The target was the bacterial enzyme 2-amino-4-hydroxy-6-hydroxymethyldihydropteridine pyrophosphokinase.

Target sequence: MVKVIIGLGSNLGNRRQNIQQGLKHLTEAGVKIIKISSYLKNPAAEGTAGGKFLNAAVLAETDLEPEPLLTLLHDIEKDSGRPQPHQPKEARILDLDIIYYADRIIDKPDLQIPHPRRLQRRFVMKPAAEAAPDFCDPVLKKPLKDVVRPFQGR

Starting binder sequence: RRLTLHELFSEYTEEYERQAAKRGYSPRVQRAATLAFFKFFLDYAGALMEKDDDDDYIDVPLTAEEFVDIFFKKLEKDEEFKELKREQ

Predicted structure:
């Protein structure tokens, strides 16, 4: 098994329960949760008035390779979004992202690890560092507790 | 008692590990018990969050000891788990 960090987000419905259901689906698929962050509120940025995002991160272990893991996350996201005939483009109620996969660096069109925008996103890195402060960023060669130090200013 | 999800998970997992260590499970049985514990925990935590809330804190009615006691009582009655233990 290898260590991974997965980001979770929700801005529709019961956001806390949506995130908990995502974690339950991960556990049912054999992903072993090691640590869970607290929730972090994040304002909705773009024109969708979906409300504030609620974000979390988990430190976990898995036997899945990066591509099967990404497929699992996509399947979980689809299961949490209920397509209704009268609501065909309902925004996904759960976002799942691979932030880190062990010490791997992957840059493919459909799979980028570590997450390419992680360093611009406090709502990704603050929960990740809470869940896994000693995890080493493979690009920066630093533990996450040191990566997030610049974010303390808001 | 009010706890963040991080605190709740950490406190309940620590108590689980303490009680599991006393049971002398083999590594294979221990792994199965731990996965079952996480599923049970996530169901419990989810039920505590029935209302959506911006508050980080969760009202937690059970102590860690009470929760883990209930978990092991359920686990040790489970037929699949009992069969796994017999093999070890």

All structures and binding changes described here were predicted by a model, not measured.

## Step 1: Positions 9, 52 and 53

The first mutations were F9Q, D52N and D53E. In the binder's first helix, Phe9 lay against target residues Ile33 to Ile36. In a binder loop, Asp52 formed a salt bridge with the target's Arg15, while Asp53 only grazed the target.

The variant scored below the starting design. Gln9 gained a hydrogen bond to the backbone of the target's Ile34 but lost Ile33, and neutral Asp52 replacement Asn52 gave up the salt bridge. Either loss could have contributed.

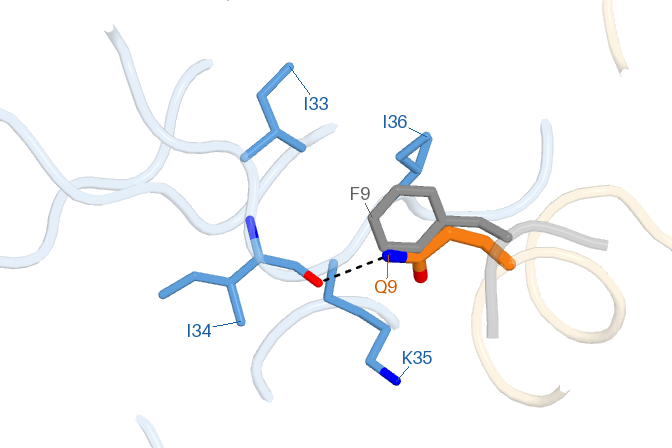
F9Q beside target residues Ile33 to Ile36, with the old side chain gray, the new one orange and the target's residues blue. These views use one predicted model apiece and draw its polar contacts as dashes; some don't hold up in repeat predictions, and the text doesn't count them.

## Step 2: Positions 42, 49 and 52

L42F, M49Y and D52Y introduced aromatic rings. On the binder's second helix, Leu42 had touched the target's Leu23 and Lys24, and Met49 its Arg16, Gln20 and Tyr39. Asp52 had paired with the target's Arg15.

The predicted effect was strongly negative, and the binder could not be placed reliably. Crowding by the rings and the missing charge were both plausible causes.

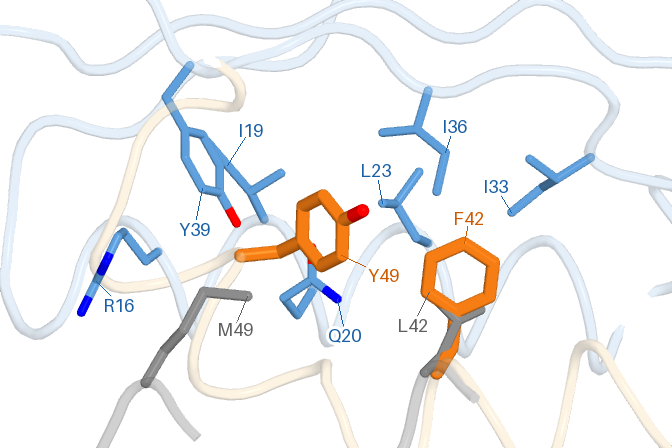
L42F and M49Y overlaid on the earlier pose, near the target's Arg16, Gln20, Leu23 and Tyr39.

## Step 3: Positions 4, 6 and 42

Next came T4V, H6K and L42D. The binder's Thr4 had hydrogen-bonded to the target's Ser38, His6 had touched its Ile36, Ser37, Ser38 and Glu130, and Leu42 had rested on its Leu23 and Lys24.

This combination scored far below the starting design, with no dependable bound structure. Burying an aspartate against the target's Leu23 would be costly, though the other mutations may have shared the blame.

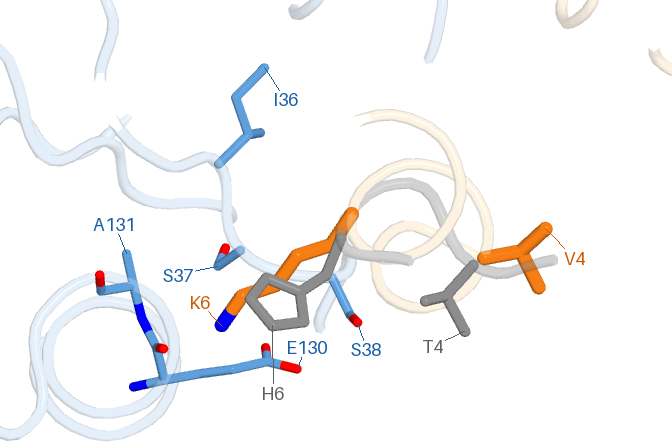
H6K and T4V overlaid on the earlier pose, near the target's Ser37, Ser38 and Glu130.

## Step 4: Positions 4, 50 and 69

This step combined T4S, E50P and D69N. Besides Thr4's bond to the target's Ser38, the binder's Glu50 had bonded through its backbone to the target's Asn14. Asp69, in the third helix, had no regular contact.

Predicted binding was essentially unchanged. Both hydrogen bonds disappeared, while the binder's Asp53 gained a salt bridge with the target's Arg15. The lost bonds may have been dispensable, or offset by such gains.

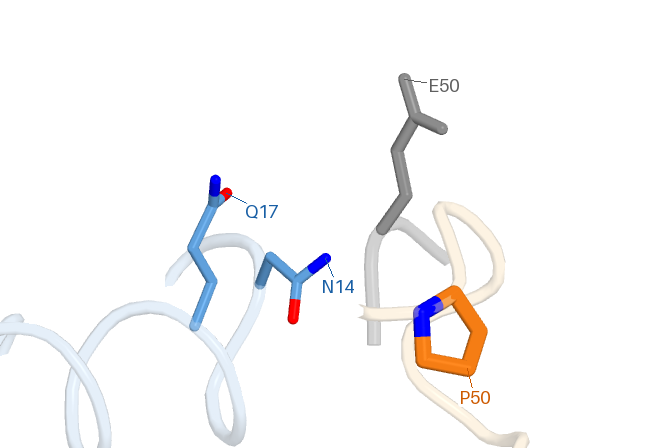
E50P near the target's Asn14 and Gln17.

## Step 5: Positions 5 and 58

L5R replaced a first-helix leucine that sat against the target's Ile36 and Tyr39. I58A shortened a binder strand residue that only brushed the target's Arg16.

The pair was predicted to weaken binding sharply, leaving the binder's position uncertain. Arginine probably suited that hydrophobic patch poorly, and trimming Ile58 might also have loosened the binder's fold.

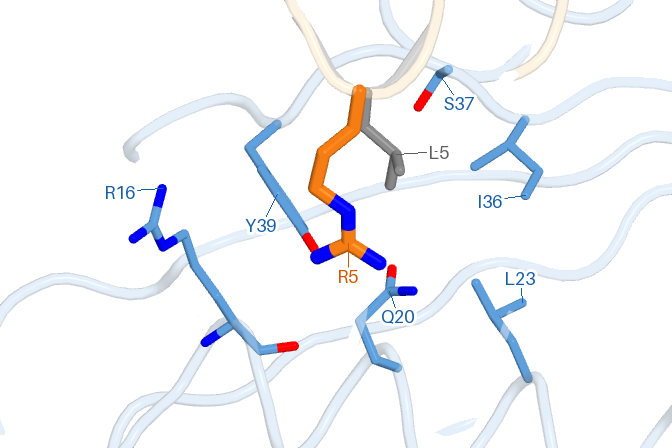
L5R overlaid on the earlier pose, near the target's Ile36 and Tyr39.

## Step 6: Positions 6 and 35

H6F and L35E followed. The binder's His6 had bonded to the backbone of the target's Ile36 and touched Ser37, Ser38 and Glu130. Leu35, in the second helix, had barely reached the target's Thr27.

The variant scored above the starting design and became the best design so far. Phe6 lay against the target's Lys35, Ser37, Glu130 and Ala131, while Glu35 met its Thr27 and the like-charged Glu28. Since that pairing should repel, the larger hydrophobic ring seemed the likelier source of the gain.

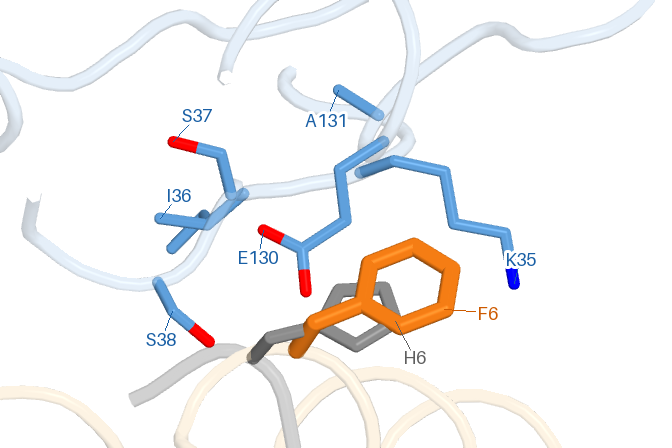
H6F among the target's Lys35, Ser37, Glu130 and Ala131.

## Step 7: Positions 5, 6 and 38

L5I, F6I and F38D were applied to this new design. Leu5 and Phe6 had covered the target surface around Ile36 and Ser37. On the binder's second helix, Phe38 had touched the target's Leu23, Thr27, Ile33 and Ile36.

Predicted binding fell steeply, and no convincing complex emerged. Isoleucine's branching may have fitted the first helix badly, and Asp38 would have faced mostly hydrophobic neighbors.

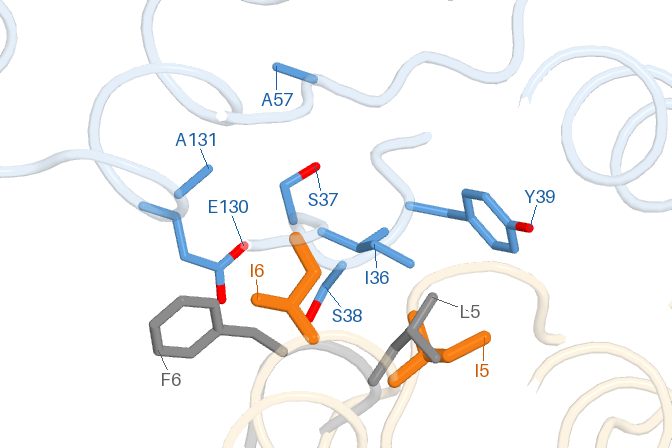
F6I and L5I overlaid on the earlier pose, near the target's Ile36, Ser37, Tyr39 and Glu130.

## Step 8: Positions 6 and 54

F6L swapped out the ring beside the target's Ser37 and Glu130. D54N neutralized a binder loop residue that touched the target's Lys41.

The result scored well below the best design so far, without a trustworthy placement. Leucine may have been a poor substitute for a flat ring, and the loop lost an acid facing a positively charged surface.

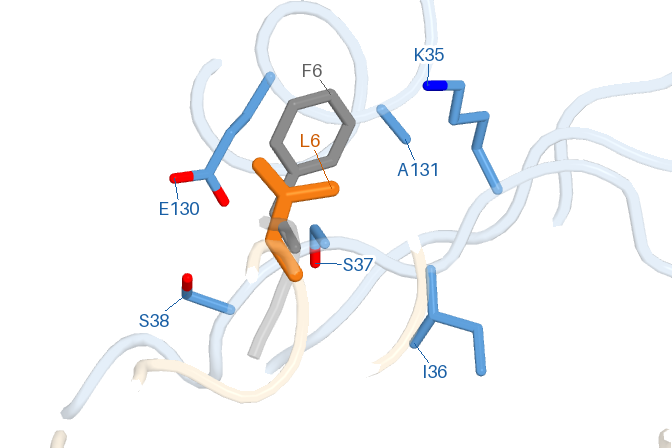
F6L near the target's Lys35, Ser37, Glu130 and Ala131.

## Step 9: Positions 5 and 56

The next mutations were L5M and D56T. The binder's Leu5 had rested on the target's Ile36 and Tyr39, and its loop residue Asp56 had only skimmed Tyr39.

Together they were predicted to strengthen binding greatly, and both were carried forward. Met5 kept the same partners, perhaps fitting better with its flexible, unbranched chain. Thr56 added a hydrogen bond to the backbone of the target's Tyr39. Their separate contributions remained unknown.

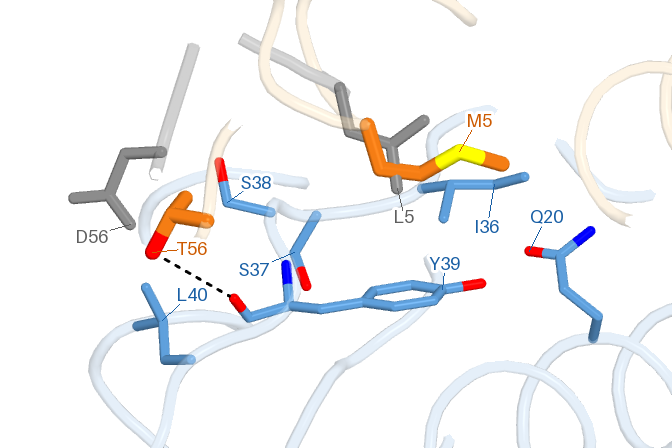
L5M and D56T near the target's Ile36, Ser38 and Tyr39.

## Step 10: Positions 5 and 6

M5F put a ring where the binder's methionine met the target's Ile36 and Tyr39. F6H restored histidine beside the target's Ser37 and Glu130.

The predicted effect was large and negative, with the binding mode unresolved. The starting design had held its place with His6, so suspicion fell on the bulk of Phe5, or on the combination.

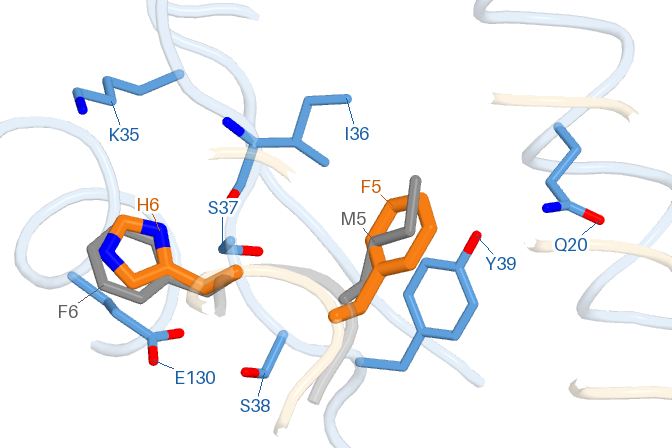
F6H and M5F near the target's Ile36, Ser37, Tyr39 and Glu130.

## Step 11: Positions 39, 51 and 55

K39L, K51E and D55E came together. The binder's Lys39 had no stable partner at this stage, Lys51 grazed the target's Asn14 and Arg16, and Asp55 bonded to Arg16 through its backbone.

The variant scored below the best design so far. Leu39 reached the target's Thr27 and Glu55 kept the backbone bond, but the binder's Asp52 and Asp53 lost contacts with the target's arginines. The loop's arrangement may have mattered more than extra negative charge.

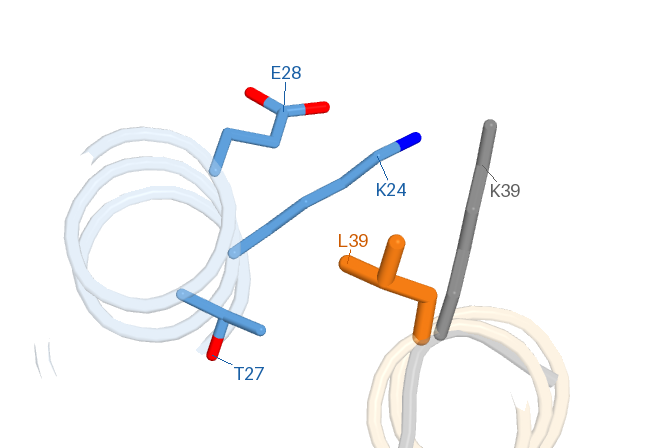
K39L near the target's Lys24, Thr27 and Glu28.

## Step 12: Positions 6, 51 and 58

This step made F6M, K51L and I58R. The binder's Phe6 had touched the target's Ser37 and Glu130, while Lys51 and Ile58 sat at the fringe of its Arg16.

These mutations were predicted to weaken binding severely, and the model found no reliable arrangement. Losing the ring was one possible reason, and putting a positive charge near the target's Arg16 was another.

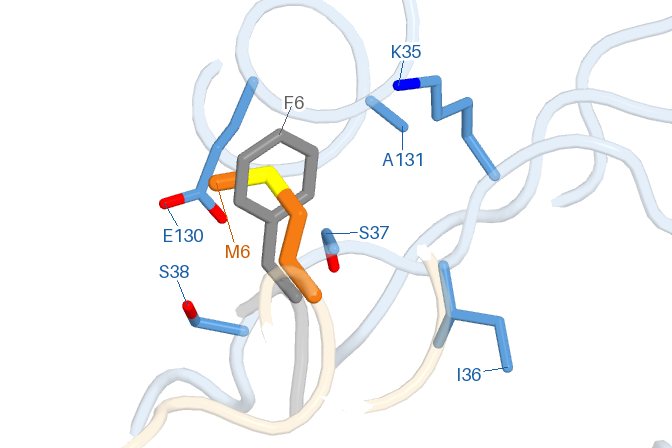
F6M near the target's Lys35, Ser37 and Glu130.

## Step 13: Positions 41 and 58

F41D and I58V changed binder residues that hardly met the target. Phe41, in the second helix, brushed the target's Ile36, and Ile58 its Arg16.

The pair scored far below the best design so far, again without a credible complex. Such faint contacts did not explain the drop. These hydrophobic residues may instead have supported the binder's own fold.

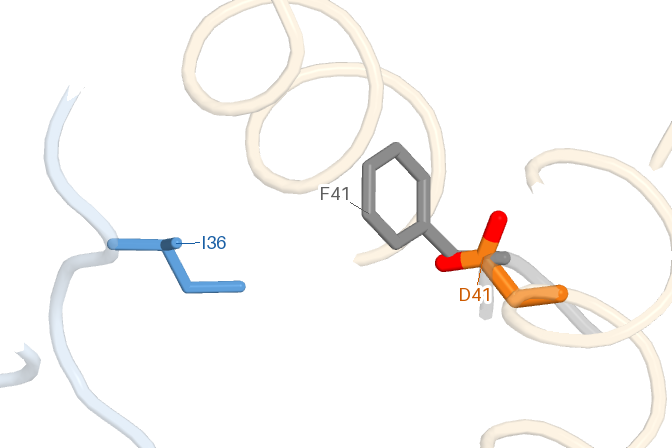
F41D near the target's Ile36.

## Step 14: Positions 50 and 57

E50K and Y57A altered binder residues that bonded through their backbones, Glu50 to the target's Asn14 and Tyr57 to its Arg16.

The predicted effect was strongly negative. Both bonds survived, but the binder's Asp52 lost hold of the target's Arg15. Lysine may have been unwelcome near the arginines, or the tyrosine ring may have braced the loop.

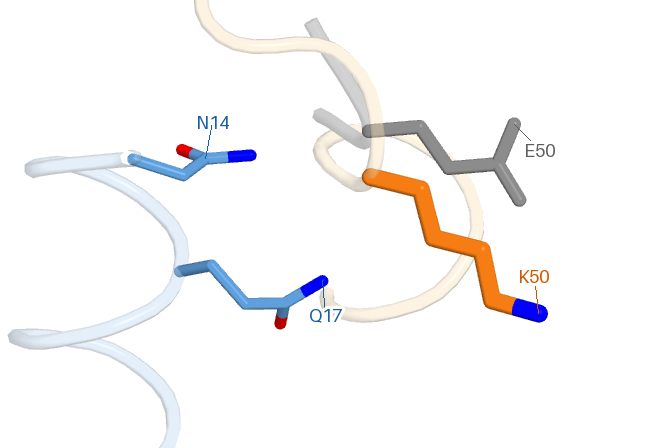
E50K near the target's Asn14 and Gln17.

## Step 15: Positions 6 and 57

F6Y added a hydroxyl to the ring beside the target's Ser37 and Glu130. Y57H replaced the binder loop residue whose backbone bonded to the target's Arg16.

The variant scored below the best design so far. Tyr6 kept those contacts and added the target's Ser38, whereas His57 lost the backbone bond. That pointed toward the loop, without clearing Tyr6.

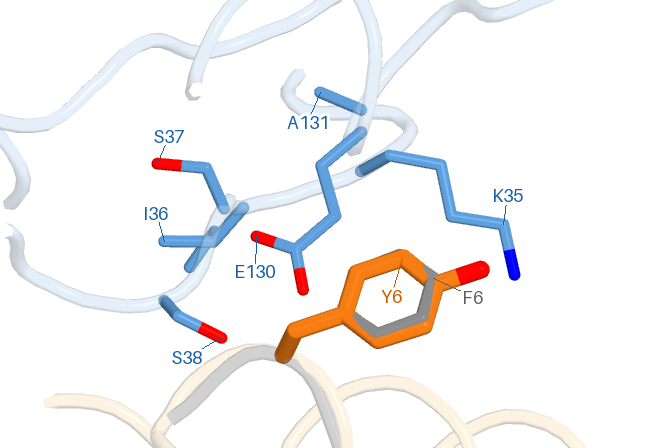
F6Y near the target's Ser37, Ser38 and Glu130.

## Step 16: Positions 49 and 56

M49T and T56F were tried next. The binder's Met49 had spanned the target's Arg16, Gln20 and Tyr39, and Thr56 had bonded to the backbone of Tyr39.

Predicted binding weakened considerably. Thr49 hydrogen-bonded to the target's Gln20 but no longer reached Tyr39. Phe56 leaned on the target's Tyr39 and Leu40 without the hydrogen bond. The new contacts apparently could not replace methionine's reach and threonine's hydroxyl.

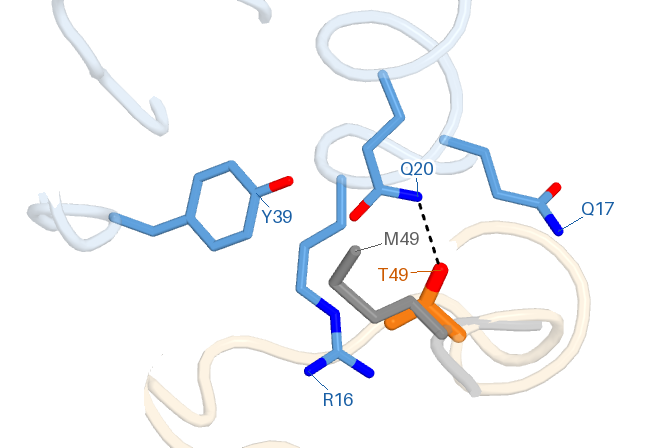
M49T near the target's Arg16, Gln20 and Tyr39.

## Step 17: Positions 35, 38 and 82

This step combined E35I, F38Q and K82R. By now the binder's Phe38 only grazed the target's Ile33, and neither Glu35 nor Lys82, in the fourth helix, had a lasting contact.

The predicted effect was positive, making this the best design so far. Gln38 hydrogen-bonded to the target's Thr27 and the backbone of Ile33, plausibly supplying the gain as a neutral polar group. Ile35 barely met Thr27 but removed an acid near the target's Glu28, which the binder's Lys39 touched again. Arg82 had no steady partner.

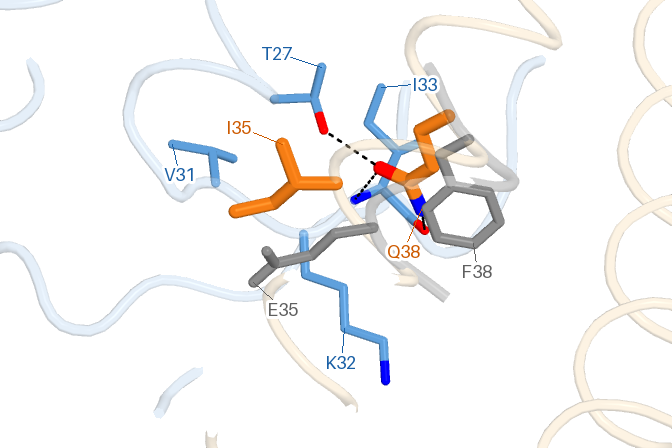
F38Q and E35I near the target's Thr27, Lys32 and Ile33.

## Step 18: Positions 9 and 10

F9L and S10K changed neighbors in the binder's first helix. Phe9 had covered target residues Ile33 to Ile36, and Ser10 had hydrogen-bonded to the target's Lys35.

The variant scored far below the best design so far. Leu9 no longer reached the target's Ile33 or Ile34, and Lys10 lost the hydrogen bond. Reduced coverage and repulsion from the target's Lys35 were both likely costs.

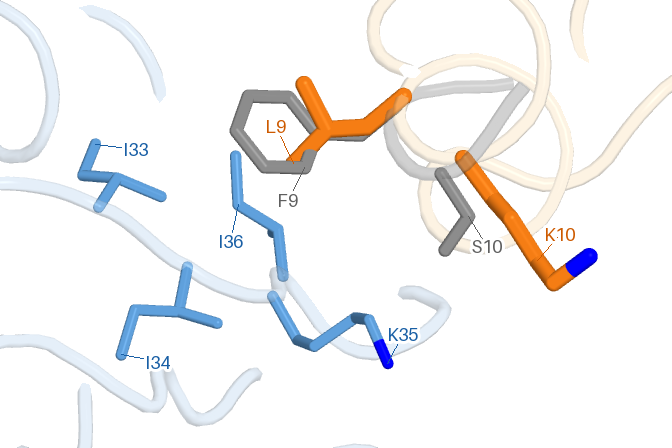
F9L and S10K beside target residues Ile33 to Ile36.

## What this target wants

The best design overall came from step 17. It carried L5M, H6F, L35I, F38Q, D56T and K82R, and scored far above the start, with a confidently predicted interface.

Final binder sequence: RRLTMFELFSEYTEEYERQAAKRGYSPRVQRAATIAFQKFFLDYAGALMEKDDDDTYIDVPLTAEEFVDIFFKKLEKDEEFRELKREQ

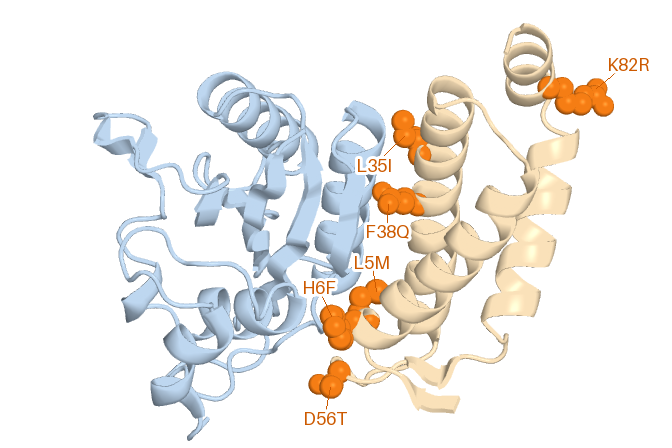
The final complex, with the target pale blue, the binder pale orange and the side chains that differ from the start as orange spheres.

Because mutations always came in groups, each positional preference was an inference. On the binder's first helix, the predictions favored flexible Met5 against the target's Ile36 and Tyr39, aromatic Phe6 by its Ser37 and Glu130, and broad Phe9 across Ile33 to Ile36, with small, polar Ser10 beside the target's Lys35.

On the second helix, they favored neutral, hydrogen-bonding Gln38 and hydrophobic Leu42 and Met49. The binder's Lys39 and Asp43 supplied opposite charges for the target's Glu28 and Lys24. In the following loop, the predictions favored keeping the aspartates near the target's Arg15 and Arg16, along with Thr56 and Tyr57.

The predictions argued against charges on hydrophobic patches, extra bulk at binder positions 5, 42 and 49, loss of the rings at 6 and 9, and positive residues near the target's arginines. They also favored leaving the binder's Phe41 and Ile58 alone, however little those residues touched the target.